# Designing a minibinder against a Thiaminase-2/PQQC domain protein

The target is a Thiaminase-2/PQQC domain-containing protein from Chloroflexota.

Target sequence: MVWFDQLLTPELRSLRERILHHPFWSGIETGTLARERLGLFALQDWLIVQDAYRLDGLAIARAAPNLELQEMLIDKLVAKKGGPELLLRFGAAVGVPRAAFAQVEPLAACLALLNFFYWIVETGTPLEWLAAVGASEEVFAQLCLRVYPALMRHYKLEASQVAFFSAHLAISEQLTPLERWLSERHFEPAERQRLTQVIRLSHQYEMQFYDAVLQAPLASA

Starting binder: MSEEAEEDLEEIRELVEEFEENGSGADERSEYRKKIFRAARRLVERHDAEELIEVSGELSSLIYRVF

The predicted pose of the binder on its target:
Amino acid sequence: MVWFDQLLTPELRSLRERILHHPFWSGIETGTLARERLGLFALQDWLIVQDAYRLDGLAIARAAPNLELQEMLIDKLVAKKGGPELLLRFGAAVGVPRAAFAQVEPLAACLALLNFFYWIVETGTPLEWLAAVGASEEVFAQLCLRVYPALMRHYKLEASQVAFFSAHLAISEQLTPLERWLSERHFEPAERQRLTQVIRLSHQYEMQFYDAVLQAPLASA
Amino acid sequence: MSEEAEEDLEEIRELVEEFEENGSGADERSEYRKKIFRAARRLVERHDAEELIEVSGELSSLIYRVF
Repeated sequence: MVWFDQLLTPELRSLRERILHHPFWSGIETGTLARERLGLFALQDWLIVQDAYRLDGLAIARAAPNLELQEMLIDKLVAKKGGPELLLRFGAAVGVPRAAFAQVEPLAACLALLNFFYWIVETGTPLEWLAAVGASEEVFAQLCLRVYPALMRHYKLEASQVAFFSAHLAISEQLTPLERWLSERHFEPAERQRLTQVIRLSHQYEMQFYDAVLQAPLASA
Repeated sequence: MSEEAEEDLEEIRELVEEFEENGSGADERSEYRKKIFRAARRLVERHDAEELIEVSGELSSLIYRVF
């Protein structure tokens, strides 16, 4: 259904299902995930979120001289505006003070996802960038929708404290013109092969991110 | 589940079915996507966590079909 759906092989669809059912996320949904894991998630996701505007700005610059695509990428950045503050608010709600975000010690697998995004935005095409982040954003929006009420019910959080998650429906809606524009494109065989490869890497790094957050030793008192 | 939450969810079910049946072109898919996400946001904004937990699995599945 989505613009890159024509790029998803059975193997990629299976990988997406594994992410959608990852124990980190299902643990939130059932309330069995330790609250400290939510704090660790916020800290590690900050590695990417704090750089989100920089990454989007690089993508906009790389789309030149395609003005139509640049305008779509600007709209994408605007749709995501405010996200860093929402993540910090979530972190505070689950016991991570704002000061802790100034000096996040990265987990290697979480930093690897950030490095992958920088690699693609610097070395890939604008379409490769959109495939890399779009694949993750669509899966993440679904995860957010599933865990949003569970965060409030099981972890006793207020709607304003978990707005980072609920905001993704509005972001997804605002990206409809970009999705439409992309869905009208034809991909040459070599381009399709490269885009499929980028999507696979994006999902593999995303899976490793969630594995690391679920499995990392928690700090001792 | 409240009757109001069930009505909101049913609206989304119907829109997703129409999207899958009538989404022959990019413009039509975009119009349905917009309607579906707006309806999903309305459901999420109007109902409390206990009601949303009851519907979030189906809502997520419906939204997945539109991505």

All structures and binding outcomes here are computer predictions, not measurements.

## Helix 2 and the target's Glu173

The first variant changes the binder's phenylalanine 37 to leucine, and predicted binding worsens against the starting design, our initial incumbent. Phe37, on helix 2, lies against the target's Leu169, Ser172 and Glu173. With leucine the model finds no reliable pose, so this patch may need a broad, flat ring.

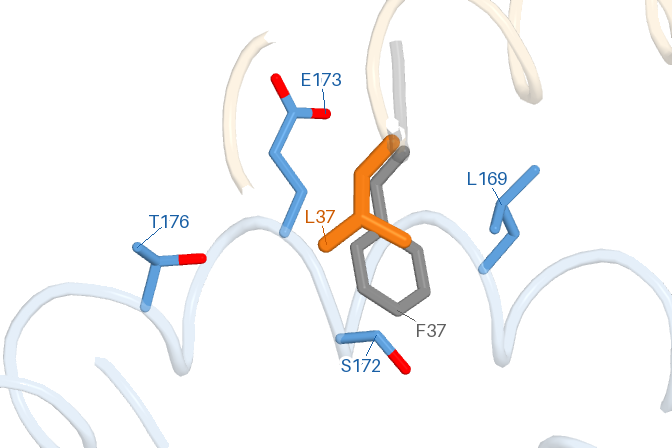
Phenylalanine 37 to leucine, with the old side chain gray, the new one orange and the target's Leu169, Ser172, Glu173 and Thr176 blue. Throughout, dashed lines are the polar contacts of just the one model drawn; a bond that most other predictions lack is treated as absent in the text.

With arginine 41 to tyrosine, predicted affinity falls far below the incumbent's. One turn further along helix 2, Arg41 rests on the target's Leu169 and Ala170 and forms a salt bridge with Glu173. The variant cannot be placed with confidence, perhaps because a rigid ring is hard to fit where a flexible chain lay.

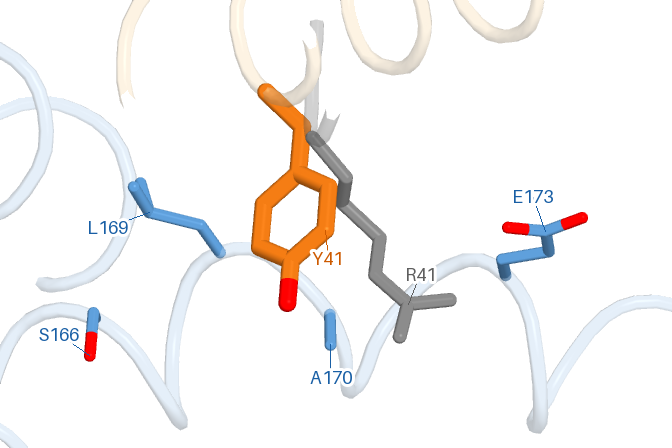
Arginine 41 to tyrosine, near the target's Ser166, Leu169, Ala170 and Glu173.

## Helix 3 and the binder's tail

It would seem that glutamate 50 to lysine leaves predicted affinity much lower. Glu50, early in helix 3, makes a salt bridge with the target's Arg153. No trustworthy pose emerges for the variant, but putting a positive charge opposite that arginine plausibly turns attraction into repulsion.

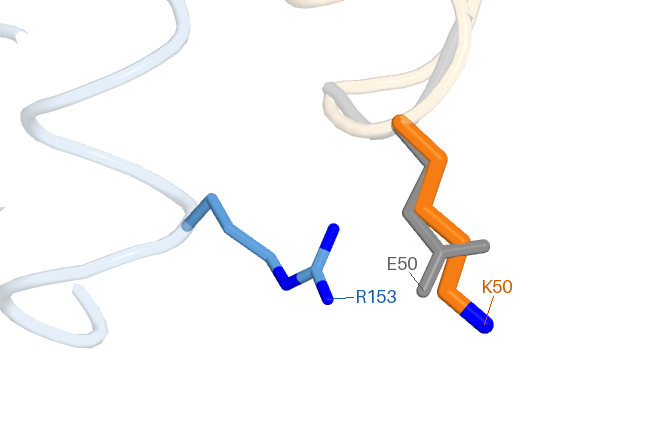
Glutamate 50 to lysine, overlaid on the earlier pose beside the target's Arg153.

Given valine 66 to leucine, computed binding drops sharply. Val66, at the end of helix 3, only grazes the target's Met1, and the variant has no dependable pose. Such a faint contact does not explain so large a loss.

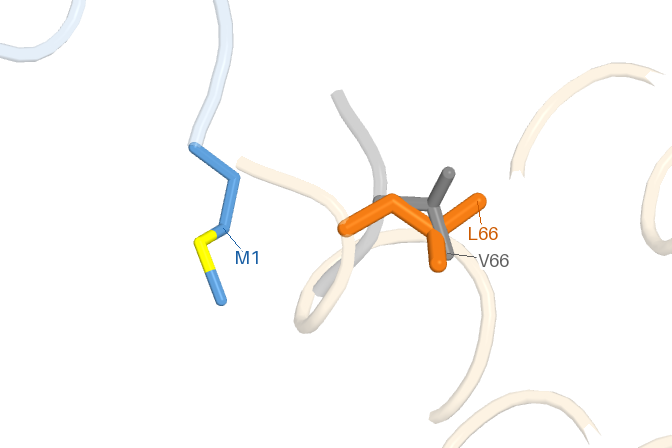
Valine 66 to leucine, overlaid on the earlier pose beside the target's Met1.

The serine 56 to asparagine variant is predicted to bind far better, and it becomes the incumbent. Ser56, midway along helix 3, hardly reaches the target's Leu145, Arg146 and Pro149. Asparagine hydrogen-bonds to the backbone of Arg146 and packs against Pro149, so its longer amide side chain probably bridges a gap that serine leaves open.

Elsewhere, the binder's Arg29 picks up the target's Met1 backbone and Glu179, while Phe37, Tyr64 and Phe67 each give up some packing.

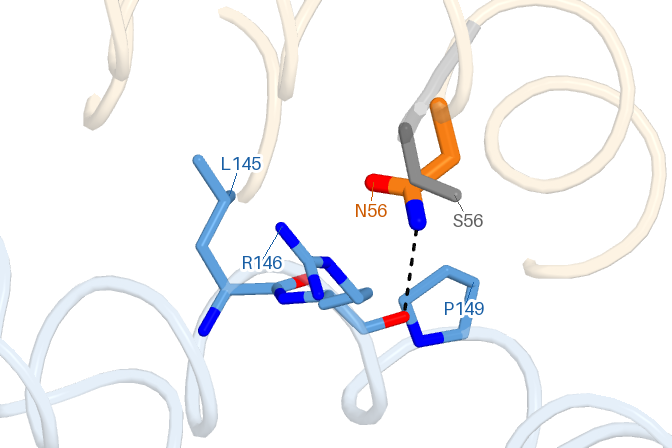
Serine 56 to asparagine, with the target's Leu145, Arg146 and Pro149.

With isoleucine 63 to leucine, the modelled interaction loses a great deal of strength against the incumbent. Ile63, on helix 3, packs against the target's Leu145, whereas the leucine variant yields no convincing pose. The two side chains match in size and are both hydrophobic, which suggests that the position of the branch matters.

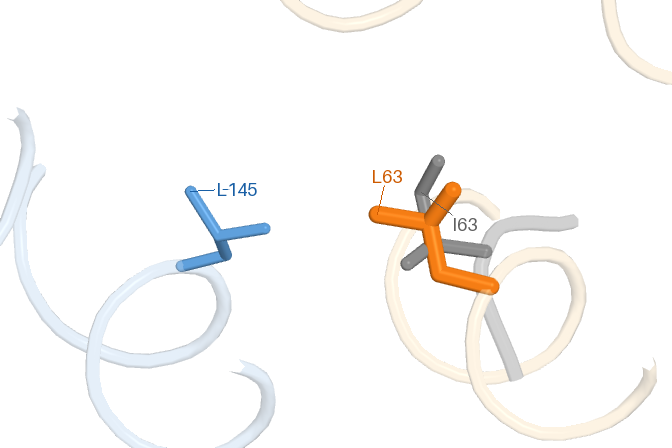
Isoleucine 63 to leucine, next to the target's Leu145.

Next comes asparagine 56 to glutamine, and predicted binding worsens. Glutamine still touches the target's Pro149 and packs on Arg146, but its hydrogen bond moves from the backbone of Arg146 to that of Leu145. The binder's Arg29 also loses its bond to the target's Met1. With serine apparently too short and glutamine too long, asparagine looks like the right reach, and it stays.

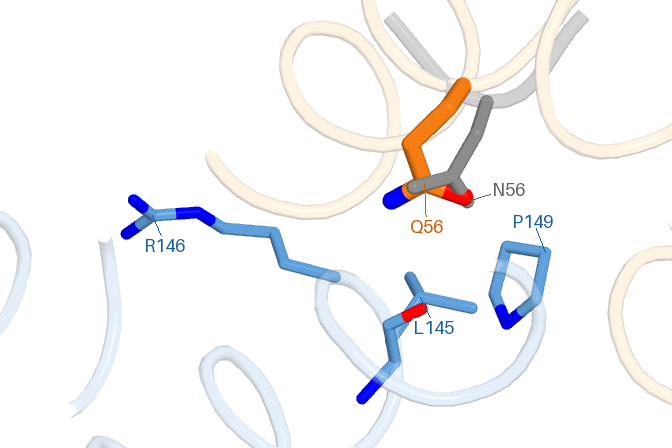
Asparagine 56 to glutamine, with the target's Leu145, Arg146 and Pro149.

For isoleucine 53 to methionine, predicted affinity improves, making this the new incumbent. Ile53, on helix 3, was packing against the target's Pro149 and Arg153. Methionine keeps those contacts and adds Ala150, likely because an unbranched, flexible chain can spread along the target helix. The binder's Ala26 also settles against the target's Glu184.

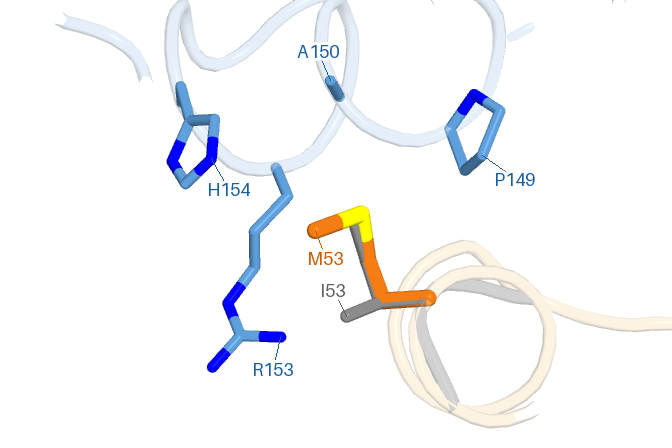
Isoleucine 53 to methionine, with the target's Pro149, Ala150, Arg153 and His154.

Phenylalanine 67 to methionine appears to leave computed affinity far lower. Phe67, the binder's last residue, packs on the target's Glu138 and Gln142 and makes a backbone hydrogen bond with Met1. Methionine retains only the Glu138 contact, and new hydrogen bonds from the binder's Arg33 to the target's Ser172 and Thr176 do not rescue the variant. The ring probably seats the tail so that its backbone can pair with the target's.

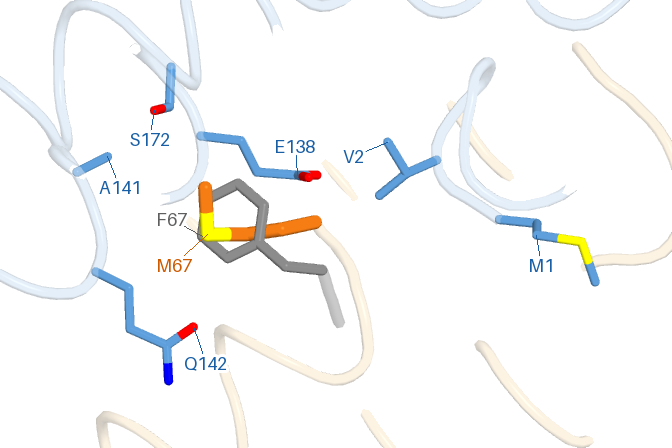
Phenylalanine 67 to methionine, with the target's Met1, Val2, Glu138, Ala141 and Gln142.

## Along the face of helix 2

Given aspartate 27 to glycine, predicted binding stays about level, and the incumbent keeps its aspartate. Asp27 forms a salt bridge with the target's Arg180 but also sits near the like-charged Glu184. Glycine only brushes Arg180, so losing an attraction and a repulsion together may roughly cancel out.

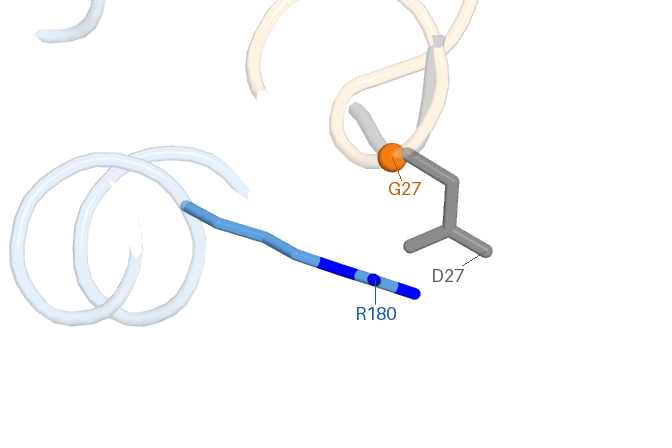
Aspartate 27 to glycine, beside the target's Arg180.

The variant combining arginine 33 to lysine, lysine 34 to arginine, arginine 41 to alanine and valine 44 to leucine is predicted to bind better. It becomes the incumbent, with all four helix 2 changes carried forward.

Arg33 and Lys34 were only skimming the target in the previous incumbent. Now Lys33 forms a salt bridge with the target's Glu179 and a hydrogen bond to its Met1 backbone, while Arg34 packs against Glu173. Leu44 keeps valine's contact with the target's Tyr148 and trades Leu169 for Leu145 and Ser166. Ala41 gives up the salt bridge to Glu173 and scarcely touches the surface.

No single change can take the credit. Still, the Arg41 salt bridge is dispensable in this setting, which supports the idea that tyrosine's trouble there was its bulk.

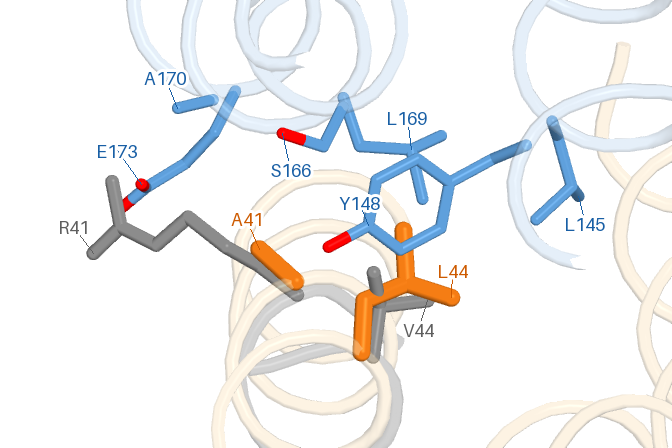
Valine 44 to leucine and arginine 41 to alanine, with the target's Leu145, Tyr148, Ser166, Leu169, Ala170 and Glu173.

With phenylalanine 37 to tyrosine, the modelled interaction loses strength against the incumbent. Both rings pack on the target's Ser172, Glu173 and Thr176, and the added hydroxyl gains no hydrogen bond to the target. Farther away, the binder's Leu44 reaches the target's Leu169, while Phe67 loses its backbone bond to the target's Val2. The local contacts leave the loss unexplained, although burying an unpaired hydroxyl could be costly.

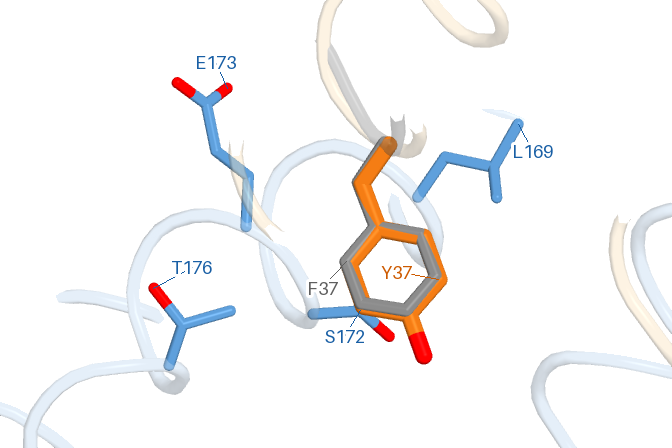
Phenylalanine 37 to tyrosine, with the target's Leu169, Ser172, Glu173 and Thr176.

## Positions spread across the interface

Next are alanine 26 to serine, arginine 29 to threonine, serine 30 to glutamine and tyrosine 64 to asparagine, and together they make predicted binding much worse. On helix 2, Ser30 was hydrogen-bonded to the target's Thr176 backbone and packed on Arg180, while Ala26 and Arg29 made only glancing contact. On helix 3, Tyr64 was hydrogen-bonded to the target's Glu17 and lay against Leu20.

The binder now shifts position. Gln30 lands on the target's Val2, Thr29 brushes Asp5, Asn64 bonds to Arg146, and Ser26 has no lasting contact. The binder's Asp27 and Lys33 lose their salt bridges to the target's Arg180 and Glu179. Disturbing both helices may have let the binder slide, but the individual effects cannot be separated.

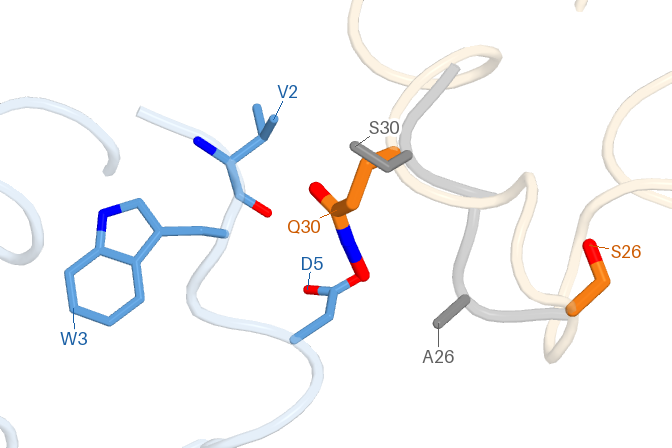
Serine 30 to glutamine and alanine 26 to serine, with the old binder overlaid on the new pose near the target's Val2, Trp3 and Asp5.

For leucine 44 to glutamate, leucine 59 to glutamine, tyrosine 64 to tryptophan and phenylalanine 67 to lysine, predicted affinity is greatly diminished versus the incumbent. The binder's Leu44 and Leu59 both packed on the target's Leu145, Tyr64 on Glu17 and Leu20, and Phe67 on Glu138, Ala141 and Gln142. The model cannot settle on a pose. Swapping hydrophobic side chains for polar or charged ones is a likely cause, though the larger ring at 64 may contribute.

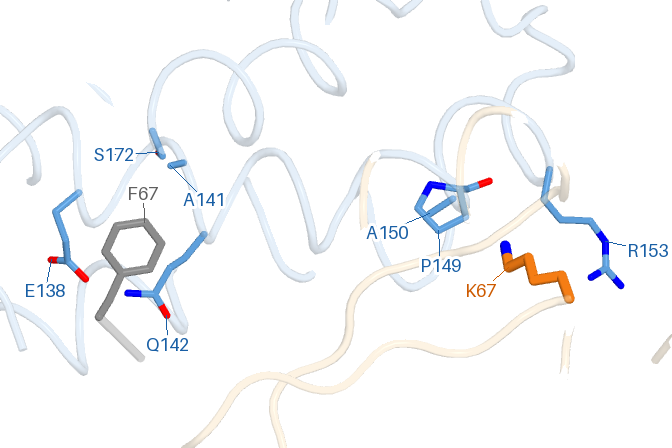
Phenylalanine 67 to lysine, overlaid on the earlier pose with target residues including Glu138, Ala141 and Gln142.

It would seem that alanine 49 to leucine, glutamate 50 to threonine, leucine 59 to isoleucine and arginine 65 to glutamate leave predicted affinity far lower. Along helix 3, Ala49 sat against the target's Met152, Glu50 paired with Arg153, Leu59 packed on Leu145 and Arg65 grazed Met1. No reliable pose is found. Crowding at 49 and the missing charge at 50 are plausible causes, but neither is tested alone.

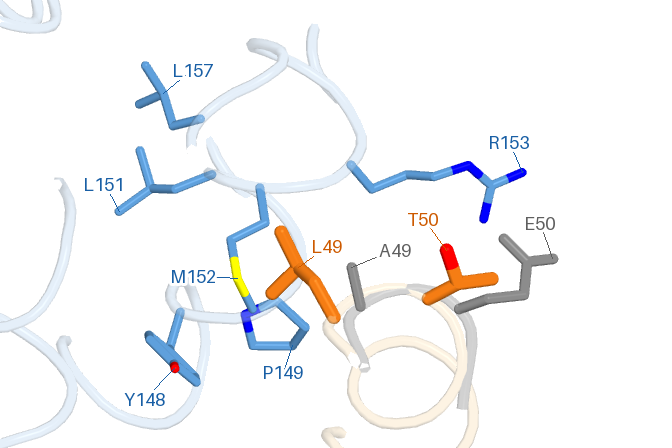
Alanine 49 to leucine and glutamate 50 to threonine, overlaid on the earlier pose near the target's Tyr148, Pro149, Met152 and Arg153.

## What the target wants from a binder

The best design carries Lys33, Arg34, Ala41, Leu44, Met53 and Asn56. It is predicted to bind far better than the starting design, with a confidently modelled interface.

Final binder: MSEEAEEDLEEIRELVEEFEENGSGADERSEYKRKIFRAAARLLERHDAEELMEVNGELSSLIYRVF

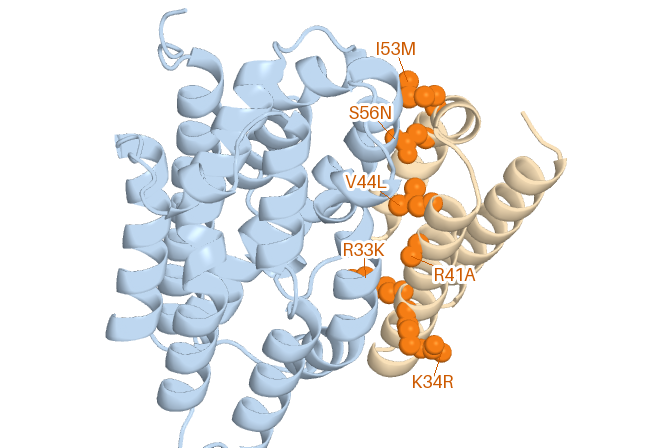
The final complex, with the target pale blue, the binder pale orange and the side chains that differ from the start as orange spheres.

The predictions favor hydrophobic cover over the target's Leu145, Tyr148, Pro149 and Ala150, supplied by binder positions 44, 52, 53, 59 and 63. Methionine suits 53 and isoleucine suits 63. Among them, asparagine at 56 reaches the target's backbone and gives the clearest gain from a single change.

They also favor phenylalanine at binder position 37, against the target's Ser172, Glu173 and Thr176, and at 67, where the tail pairs with the target's Met1 and Val2. The binder's Glu50 should stay opposite the target's Arg153. Positive residues at 33 and 38 complement the target's Glu179 and Glu173, and Ser30 and Tyr64 add hydrogen bonds, though none of these is tested alone. The salt bridges from 27 and 41 appear optional.

The predictions argue against a positive charge at 50, a bulky ring at 41 and, less certainly, polar residues in the hydrophobic patch. Even conservative swaps at 37, 56, 63, 66 and 67 lower predicted binding, so exact side-chain shape seems to matter here as well as chemical class.